# Reading a minibinder's interface with a rice dirigent protein

Our starting design is a 66-residue minibinder set against a dirigent protein from rice (Oryza), or possibly one domain of it.

Target: MASYYEITSRGALIKGREFNFSNLYLYHIYNSSEPNQQQIIDNVSSTAMGGLTVNNWTVYDGVASDATLVARGQGLHTYAGNWHCSFTLVFEDERFNGSTLEVKGIFEETHDWAIVGGTGEFAMASGVIKKTVYERTPEGTIIELTIRGFCPDF

Starting binder: SLTIKLSDLKDPKDDFSMDMELPRVASKFRRANGGKPPTEEQQQQVVQLQKELEQRIKDAKAAEAQ

This is the structural model for those sequences.
């Protein structure tokens, strides 16, 4: 048995708003004349670490040509044994324009991304972003996002 | 033109890891082109590497299931 942890369940009510997004599609475009991400530092070969990529991902409410841009994922991801992502999801849709979610996590199929904060309508947000490969294209990958989060009152 | 070999890439563990390795190839082409985008031929090389990596992931998952 491990001796370095203990988990205790606690019941509490925290007043606030739950928010849920589904049917969002993140475009990961790197094999194009107009990519939405770019690696600016390569891995150091002796440690296989330190690669750094700047992302300005686009998130739409569908995959059709007339889909609406909902948000951009702007930030960084770097290799440190896995791909660590740290970015801001900046909303540009009519409803949430200017509000942000702050996202961190690793870019692997078995791991979700955490919402670790927010601004505007998402102030003090926490939550989870689930991601699934929707379609792989010659230009990159379309990733479907499901977001479940919570903003407490204060 | 510059050619990137599959042996120059780290094998990804899954689809998301591949999305990190393939952009490295596209960035290397851009650097080799003096900052200009990858050529059509270079973009086709990325697609071919993607297909090869996808097959390796599929084969690895099938081997684990047995």
């Amino acid at each position: 048995m491990a001796s370095y942890y203990e988990i205790t369940s606690r019941g509490a009510l925290i007043k606030g708003r739950e928010f849920n997004f589904s049917n969002l599609y993140l475009y990961h475009i790197y094999n194009s004349s107009e990519p939405n991400q770019q690696q600016i530092i390569d891995n150091v070969s002796s440690t296989a670490m330190g690669g750094l990529t700047v992302n300005n991902w686009t998130v739409y409410d569908g995959v059709a040509s007339d889909a609406t841009l909902v948000a951009r994922g702007q930030g960084l991801h770097t290799y440190a044994g896995n791909w660590h992502c740290s970015f801001t999801l900046v909303f540009e849709d009519e409803r949430f324009n200017g509000s942000t979610l702050e996202v961190k996590g690793i870019f692997e199929e078995t791991h979700d991304w955490a919402i670790v904060g927010g601004t505007g309508e998402f102030a003090m947000a926490s939550g989870v972003i689930k991601k699934t490969v929707y379609e792989r294209t010659p230009e990159g990958t379309i990733i479907e996002l499901t977001i479940r989060g919570f903003c407490p009152d204060f | 033109s510059l050619t990137i070999k599959l042996s120059d890439l780290k094998d990804p563990k899954d689809d998301f890891s591949m999305d990190m390795e393939l952009p490295r190839v596209a960035s290397k082409f851009r650097r080799a082109n003096g900052g200009k985008p990858p050529t059509e031929e270079q973009q086709q090389q990325v697609v071919q590497l993607q297909k090869e990596l996808e097959q390796r992931i599929k084969d690895a998952k099938a081997a684990e299931a047995q």

All structures and binding effects here are computed predictions, and none is an experimental finding.

The binder lays its first helix across the target's strands and neighbouring loops. Its Phe16 sits among the target's Phe107, Val133 and Ile143, its Met20 rests on His77, Trp83 and Phe107, and its Asp19 pairs with Arg136. Farther along, the binder's Leu22 and Pro23 lean on the target's Tyr30. The loop before this helix reaches the target's Tyr79, Glu108 and Glu109, while the second helix touches Asn31, Glu109, Arg136 and Pro138.

Each design makes one edit to the current lead, initially this starting binder, and is compared with it.

## 1. D15Q

The binder's Asp15, in the first helix, packs on the target's Val133 and hydrogen-bonds through its own backbone to Arg136. Is D15Q likely to make the binder stickier?

Result: Yes, likely stickier. Gln15 keeps the Val133 contact and bonds to Arg136 with its side chain, probably helped by its extra length. The binder's Gln50 also gains hydrogen bonds to the target's Tyr30 and the backbone of Thr137. This design becomes the current lead.

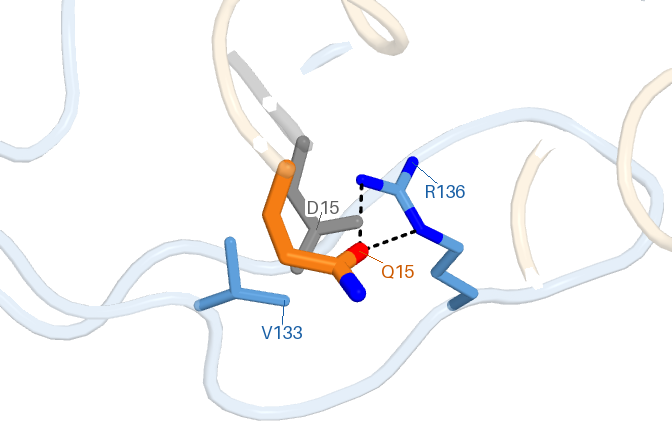
D15Q beside the target's Val133 and Arg136, with the old side chain gray, the new one orange and target residues blue. Here and below, any dashes link polar atoms that lie close in one sampled model; a bond that most other predictions lack is treated as absent in the text.

## 2. Q15N

The binder's Gln15 now touches the target's Val133 and Arg136, and Q15N shortens it by one carbon. Should we class the effect on binding as increased, decreased or unchanged?

Result: Decreased, by prediction, and no reliable bound arrangement emerges. Asparagine and aspartate are similarly short and both fare worse than glutamine, which suggests that reach matters here. Gln15 stays.

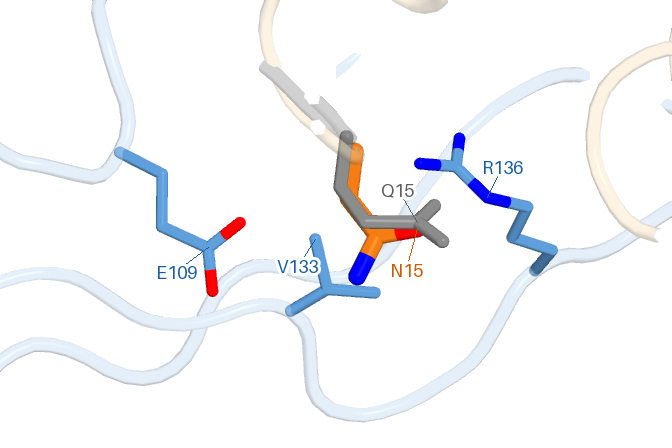
Q15N with the target's Glu109, Val133 and Arg136.

## 3. Q50L

In the binder's second helix, Gln50 hydrogen-bonds to the target's Tyr30 and the backbone of Thr137. Does Q50L damage binding?

Result: It does; predicted binding suffers, and the binder can no longer be placed with confidence. Leucine's side chain cannot form hydrogen bonds, a plausible handicap beside these polar groups. We keep Gln50.

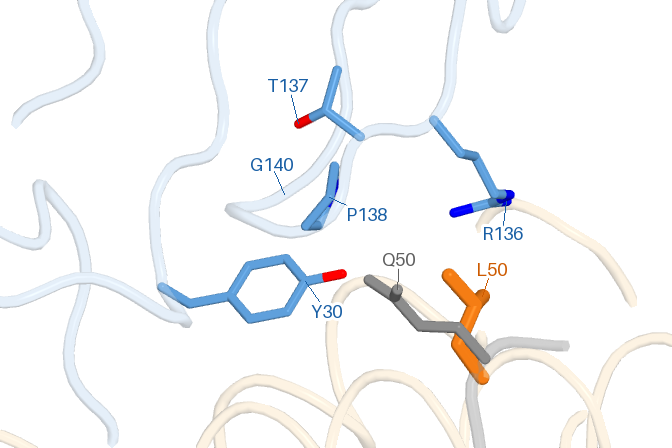
Q50L near the target's Tyr30, Arg136, Thr137 and Pro138.

## 4. D19S

The binder's Asp19 hydrogen-bonds to the target's His28 and Thr141, touches Phe107 and forms a salt bridge with Arg136. After D19S, does the binder bind more or less avidly?

Result: Less avidly, the prediction suggests, with no trustworthy placement to inspect. Serine's small, neutral hydroxyl probably cannot serve as many partners as a carboxylate can. Asp19 stays.

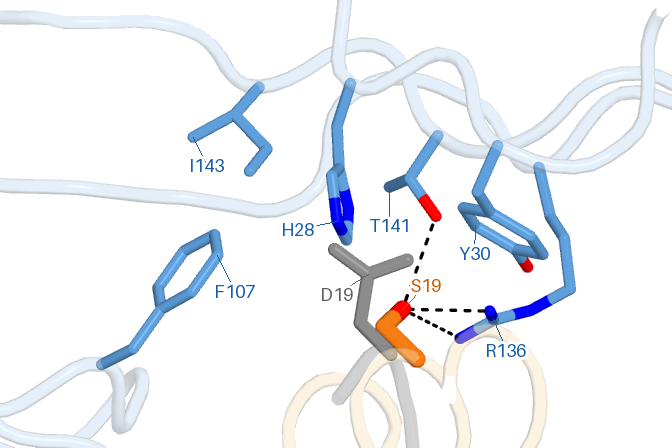
D19S among the target's His28, Phe107, Arg136 and Thr141.

## 5. P23N

Pro23 lies within the binder's first helix and packs on the target's Tyr30. Does P23N leave binding intact?

Result: Yes, and predicted binding improves greatly. Asn23 keeps Tyr30, adds packing on the target's Gln37 and hydrogen-bonds to Thr53. The binder's Asp19 gains a bond to Tyr30 and its Arg24 a salt bridge with the target's Asp42, although Gln50 loses its hydrogen bonds.

The new amide seems to suit this polar patch, and removing proline may also help by restoring a backbone hydrogen-bond donor to the helix. This design becomes the current lead.

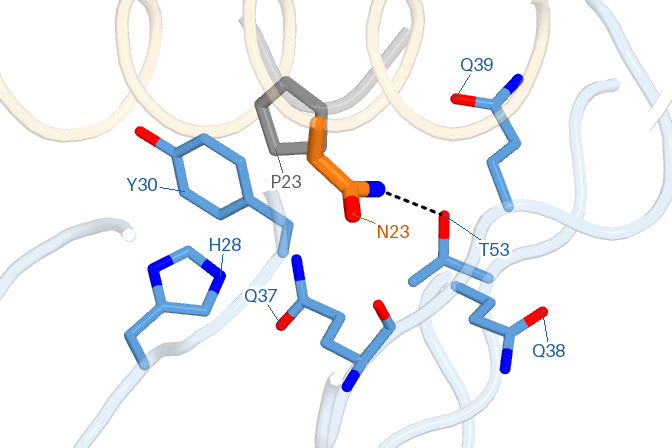
P23N with the target's Tyr30, Gln37 and Thr53.

## 6. R24Q

Next door, the binder's Arg24 packs on the target's Gln39 and forms that salt bridge with Asp42. Would R24Q tighten or loosen the grip?

Result: Neither, likely. Gln24 gives up the salt bridge but still packs on Gln39 and now hydrogen-bonds to it. The charge pair appears dispensable, and the current lead stands.

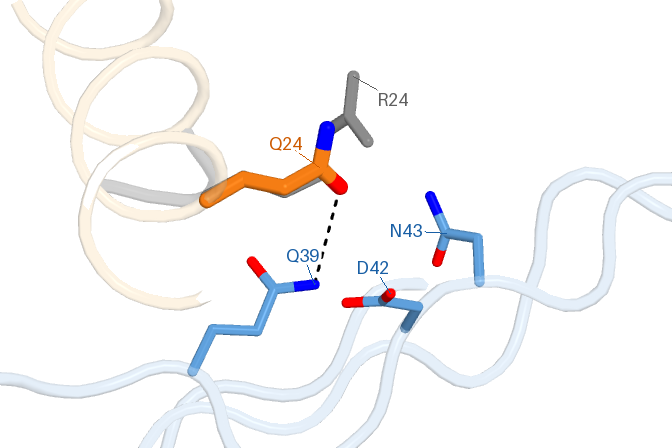
R24Q beside the target's Gln39 and Asp42.

## 7. K61R

Late in the binder's second helix, Lys61 only grazes the target's Glu109. Is K61R likely to make the binder stickier?

Result: No, likely unchanged. Arg61 forms a salt bridge with Glu109, and the binder's Gln15 also reaches that residue. Charge pairs at the edge of an interface compete with water, which may explain the lack of benefit. The edit is not kept.

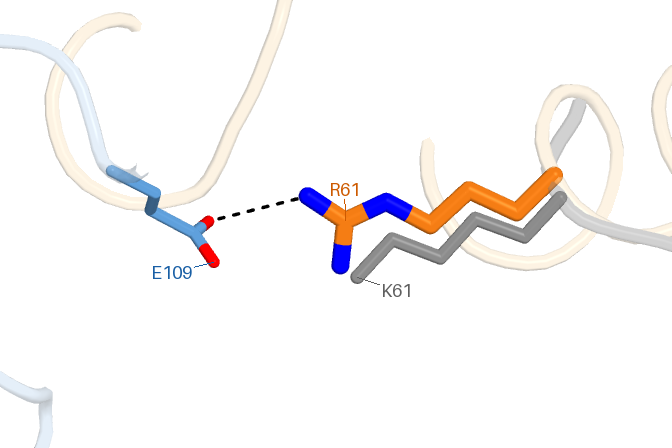
K61R with the target's Glu109.

## 8. R31K

Arg31, in the binder's first helix, hydrogen-bonds to the backbone of the target's Gln39 and pairs with Asp42. Does R31K leave binding increased, decreased or unchanged?

Result: Unchanged, as modelled. Lys31 makes no lasting contact with the target, so the arginine's bonds seem to contribute little overall. The current lead stands.

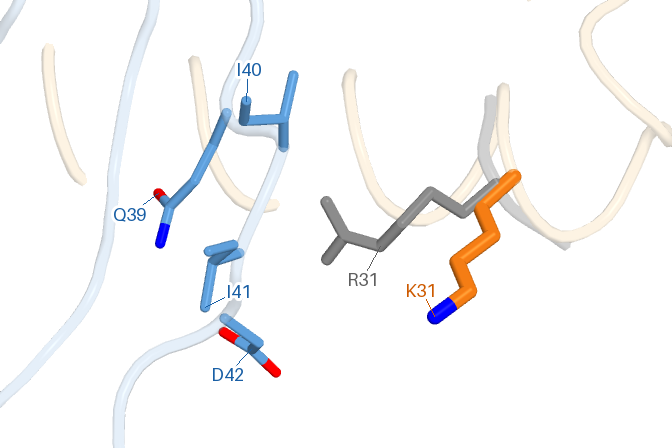
R31K near the target's Gln39, Ile40, Ile41 and Asp42.

## 9. R24K

We return to the binder's Arg24, which contacts the target's Gln39 and Asp42. Does R24K, which preserves the positive charge, damage binding?

Result: It doesn't; predicted binding is stable. Lys24 packs on Gln39 without bridging to Asp42, again suggesting that the bridge is optional. With nothing gained, Arg24 stays.

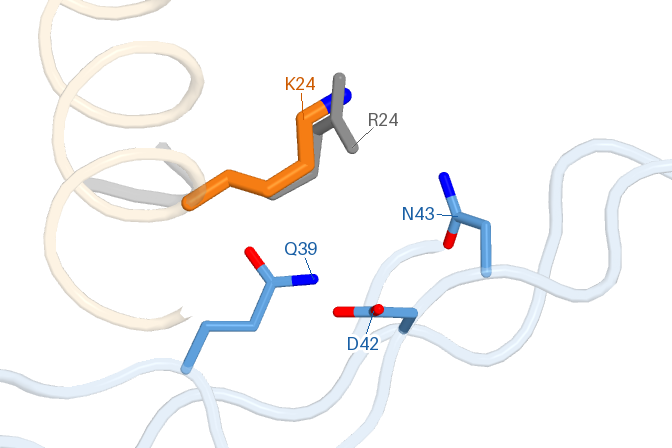
R24K beside the target's Gln39 and Asp42.

## 10. K10P

In the loop before the binder's first helix, Lys10 just brushes the target's Ser46 and Tyr79. After K10P, does the binder bind more or less avidly?

Result: Apparently neither; computed binding looks unchanged. Pro10 has no persistent target contact, but there was little to lose, and loops often accommodate proline. The edit is set aside.

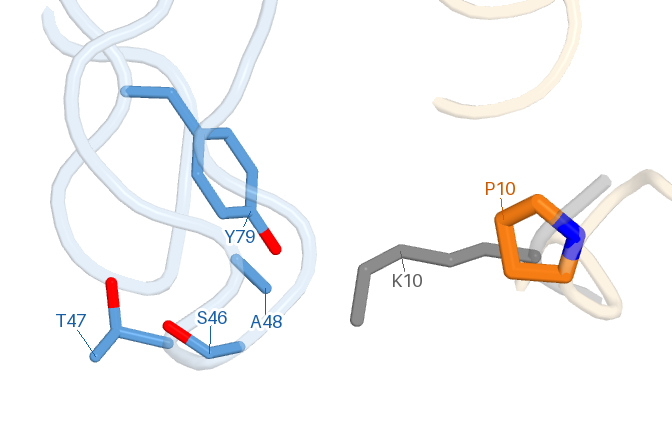
K10P near the target's Ser46 and Tyr79.

## 11. R31I

The binder's Arg31 bonds to the target's Asp42 and the backbone of Gln39. Does R31I, bringing in a branched hydrocarbon, leave binding intact?

Result: Yes, essentially untouched in the prediction. Ile31 merely skims the target's Gln38 and Gln39, and the binder's Arg24 loses its bridge to Asp42 too. As with lysine, the outcome suggests that little depends on this position. The current lead stands.

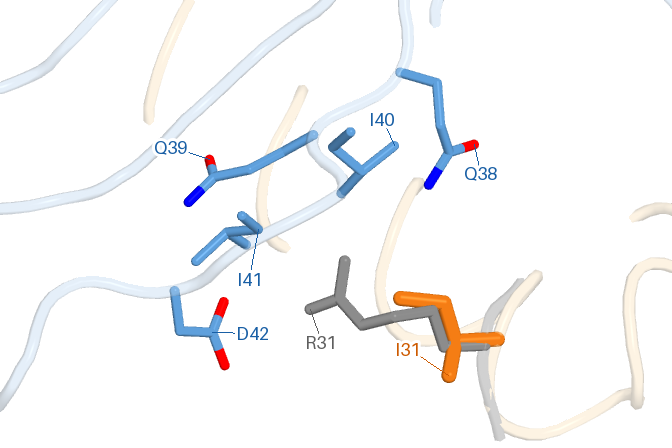
R31I near the target's Gln38, Gln39 and Asp42.

## 12. N23F

The binder's Asn23 packs on the target's Tyr30 and Gln37 and hydrogen-bonds to Thr53. Would N23F tighten or loosen the grip?

Result: Loosen it, and by a large predicted margin. Phe23 touches the same residues plus Gln39, but cannot make the hydrogen bond. The binder's Met20 loses contact with Thr53, and its Arg24 loses the Gln39 packing and the Asp42 bridge.

The ring probably crowds a polar site. Proline also lacks a polar side chain and fares far worse than asparagine, so removing proline is evidently not enough. Asn23 stays.

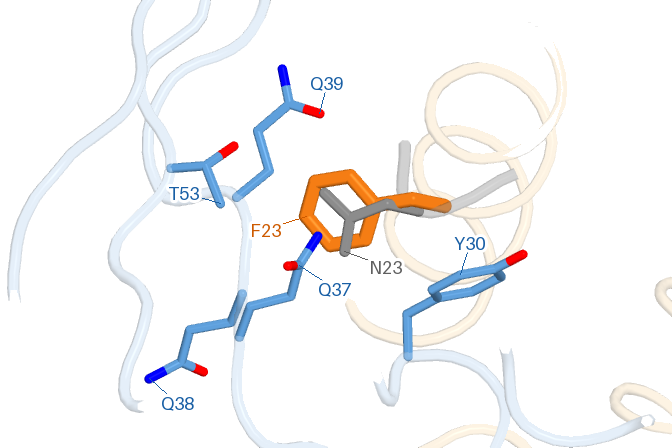
N23F among the target's Tyr30, Gln37, Gln39 and Thr53.

## 13. R24T

The binder's Arg24 extends to the target's Gln39 and Asp42, and threonine is much shorter. Is R24T likely to make the binder stickier?

Result: No, likely unchanged. Thr24 packs on Gln39 and hydrogen-bonds to it, so a long side chain seems unnecessary. We keep the current lead.

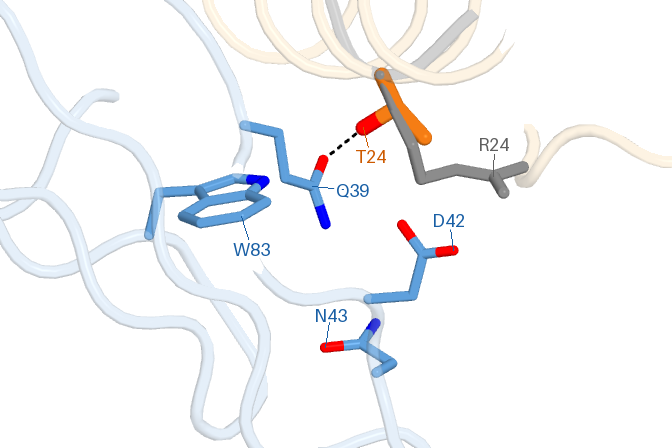
R24T with the target's Gln39, Asp42 and Trp83.

## 14. R24N

R24N puts a short amide where the binder's Arg24 meets the target's Gln39 and Asp42. Is binding increased, decreased or unchanged?

Result: Unchanged, by prediction. Asn24 hydrogen-bonds to both residues and packs on Gln39. Every residue tried here keeps that packing, which may be all the position needs to supply. Arg24 stays.

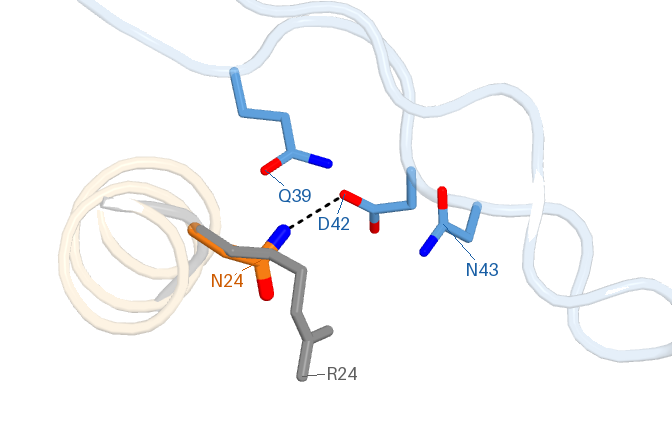
R24N beside the target's Gln39 and Asp42.

## 15. D19Y

In the current lead, the binder's Asp19 hydrogen-bonds to the target's His28, Tyr30 and Thr141 and pairs with Arg136. Does D19Y damage binding?

Result: It does; modelled binding suffers. Tyr19 packs on the target's His28, Val133, Arg136 and Thr141, but the hydrogen bonds and salt bridge disappear. The binder's Gln15, Phe16 and Met18 also shed contacts. Since both serine and tyrosine fall short, the site appears to favor a compact carboxylate, and Asp19 stays.

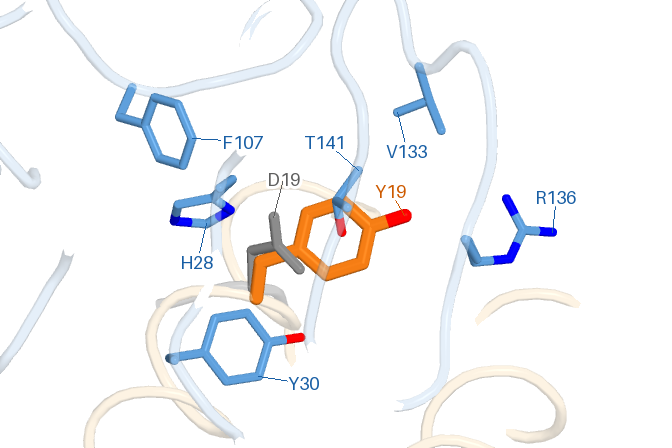
D19Y among the target's His28, Tyr30, Val133, Arg136 and Thr141.

## 16. V46Y

Val46, in the binder's second helix, packs on the target's Asn31. After V46Y, does the binder bind more or less avidly?

Result: More avidly, according to the prediction. Tyr46 still packs only on Asn31. Elsewhere, the binder's Asp14 and Gln15 gain contacts with the target's Glu108 and Glu109 respectively, while its Lys13 and Asp19 lose salt bridges to Glu108 and Arg136. The larger ring may cover Asn31 better, but the contacts offer no clear explanation. This design becomes the current lead.

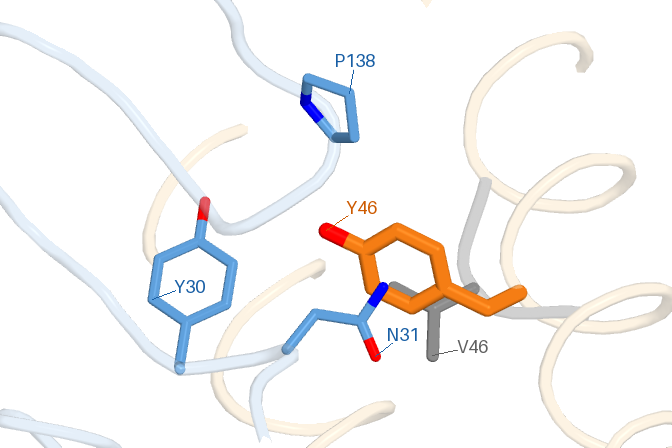
V46Y with the target's Tyr30, Asn31 and Pro138.

## 17. L22E

Back in the binder's first helix, Leu22 packs on the target's Tyr30. Does L22E leave binding intact?

Result: No, it is predicted to impair binding. Glu22 still touches Tyr30, hydrogen-bonds to it and forms a salt bridge with the target's Arg136, while the binder's Asp14 and Gln15 lose their recent gains. The new bonds may not repay the cost of stripping water from a charge and giving up leucine's nonpolar surface. We keep Leu22.

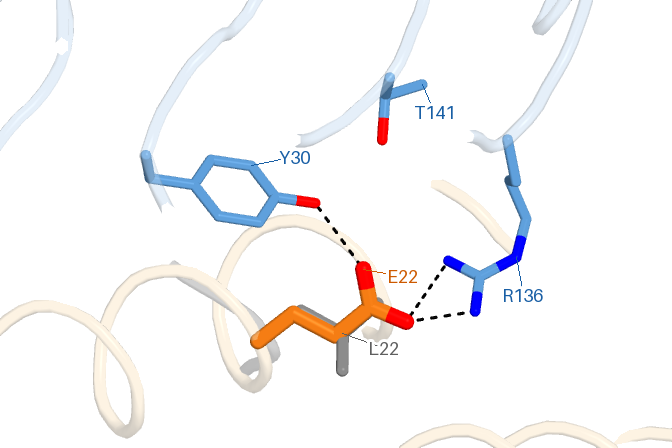
L22E with the target's Tyr30, Arg136 and Thr141.

## 18. A26G

One helical turn along, the binder's Ala26 packs on the target's Tyr30 and Asn31. Would A26G tighten or loosen the grip?

Result: Loosen it, the prediction says. Gly26 makes only a glancing contact with Tyr30. Losing the methyl group probably leaves a gap, and glycine's flexibility may also weaken the helix. Ala26 stays.

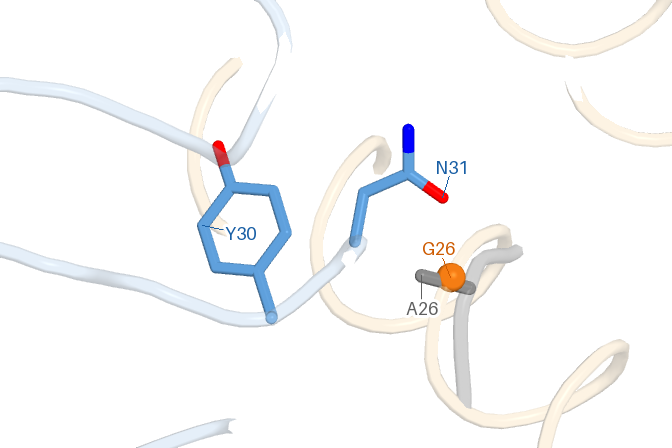
A26G beside the target's Tyr30 and Asn31.

## 19. F16V

The binder's Phe16 packs on the target's Phe107, Glu108 and Glu109 and on the strand residues Lys131, Thr132, Val133 and Ile143. Is F16V likely to make the binder stickier?

Result: No, likely less sticky. Val16 keeps Phe107, Glu108 and Glu109 but loses the strand residues. Although nonpolar, it seems too small to fill the pocket, so Phe16 stays.

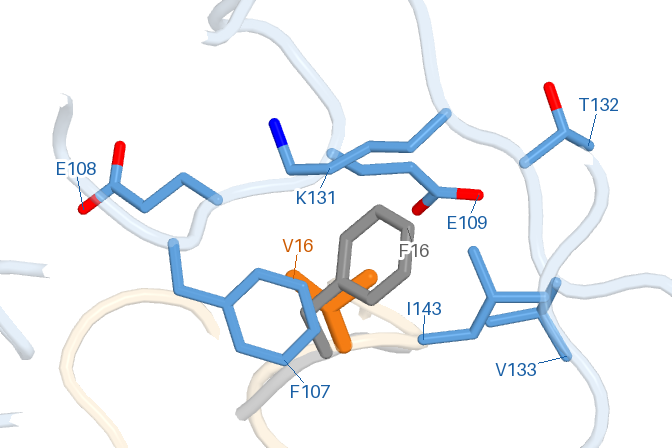
F16V among the target's Phe107, Glu108, Glu109, Lys131, Thr132, Val133 and Ile143.

## What this target wants from a binder

The best design overall is design 16, which carries D15Q, P23N and V46Y. It is predicted to bind far better than the start, and its interface is modelled with confidence.

Final binder: SLTIKLSDLKDPKDQFSMDMELNRVASKFRRANGGKPPTEEQQQQYVQLQKELEQRIKDAKAAEAQ

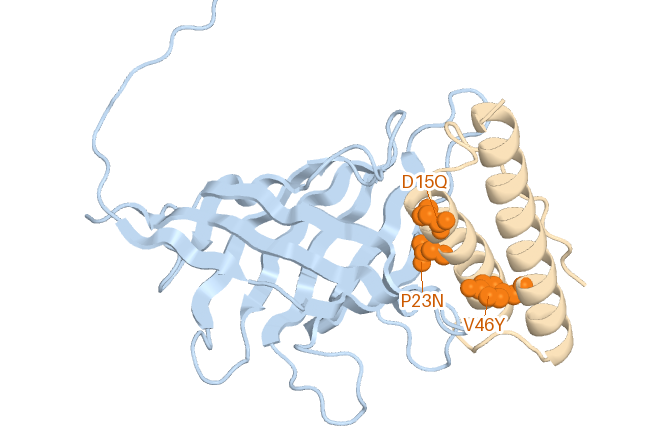
The whole final complex, with the target pale blue, the binder pale orange and the side chains that differ from the start as orange spheres.

The predictions favor an interface carried by the binder's first helix. Position 16 wants a large nonpolar side chain like phenylalanine to span the pocket between the target's Phe107 and Ile143. The binder's Met20 packs nearby on Trp83 and Phe107, though no edit tests it. Leucine at 22 and alanine at 26 supply nonpolar cover for the target's Tyr30.

Among these nonpolar contacts, the predictions favor polar side chains of the proper size: glutamine at 15 to reach the target's Arg136, aspartate at 19 for His28, Tyr30 and Thr141, and asparagine at 23 for Gln37 and Thr53. Position 23 shows the largest effects in both directions.

In the binder's second helix, tyrosine is favored over valine at 46, for uncertain reasons. Glutamine is favored over leucine at 50, although that comparison comes from an early lead and Gln50 makes no steady target contact in the final design. Binder positions 10, 24, 31 and 61 tolerate every edit tried, and their salt bridges come and go with little predicted effect.

The predictions argue against shortening the side chains at 15, 16, 19 or 26, placing an aromatic ring at 19 or 23, leaving proline at 23, or putting a negative charge at 22.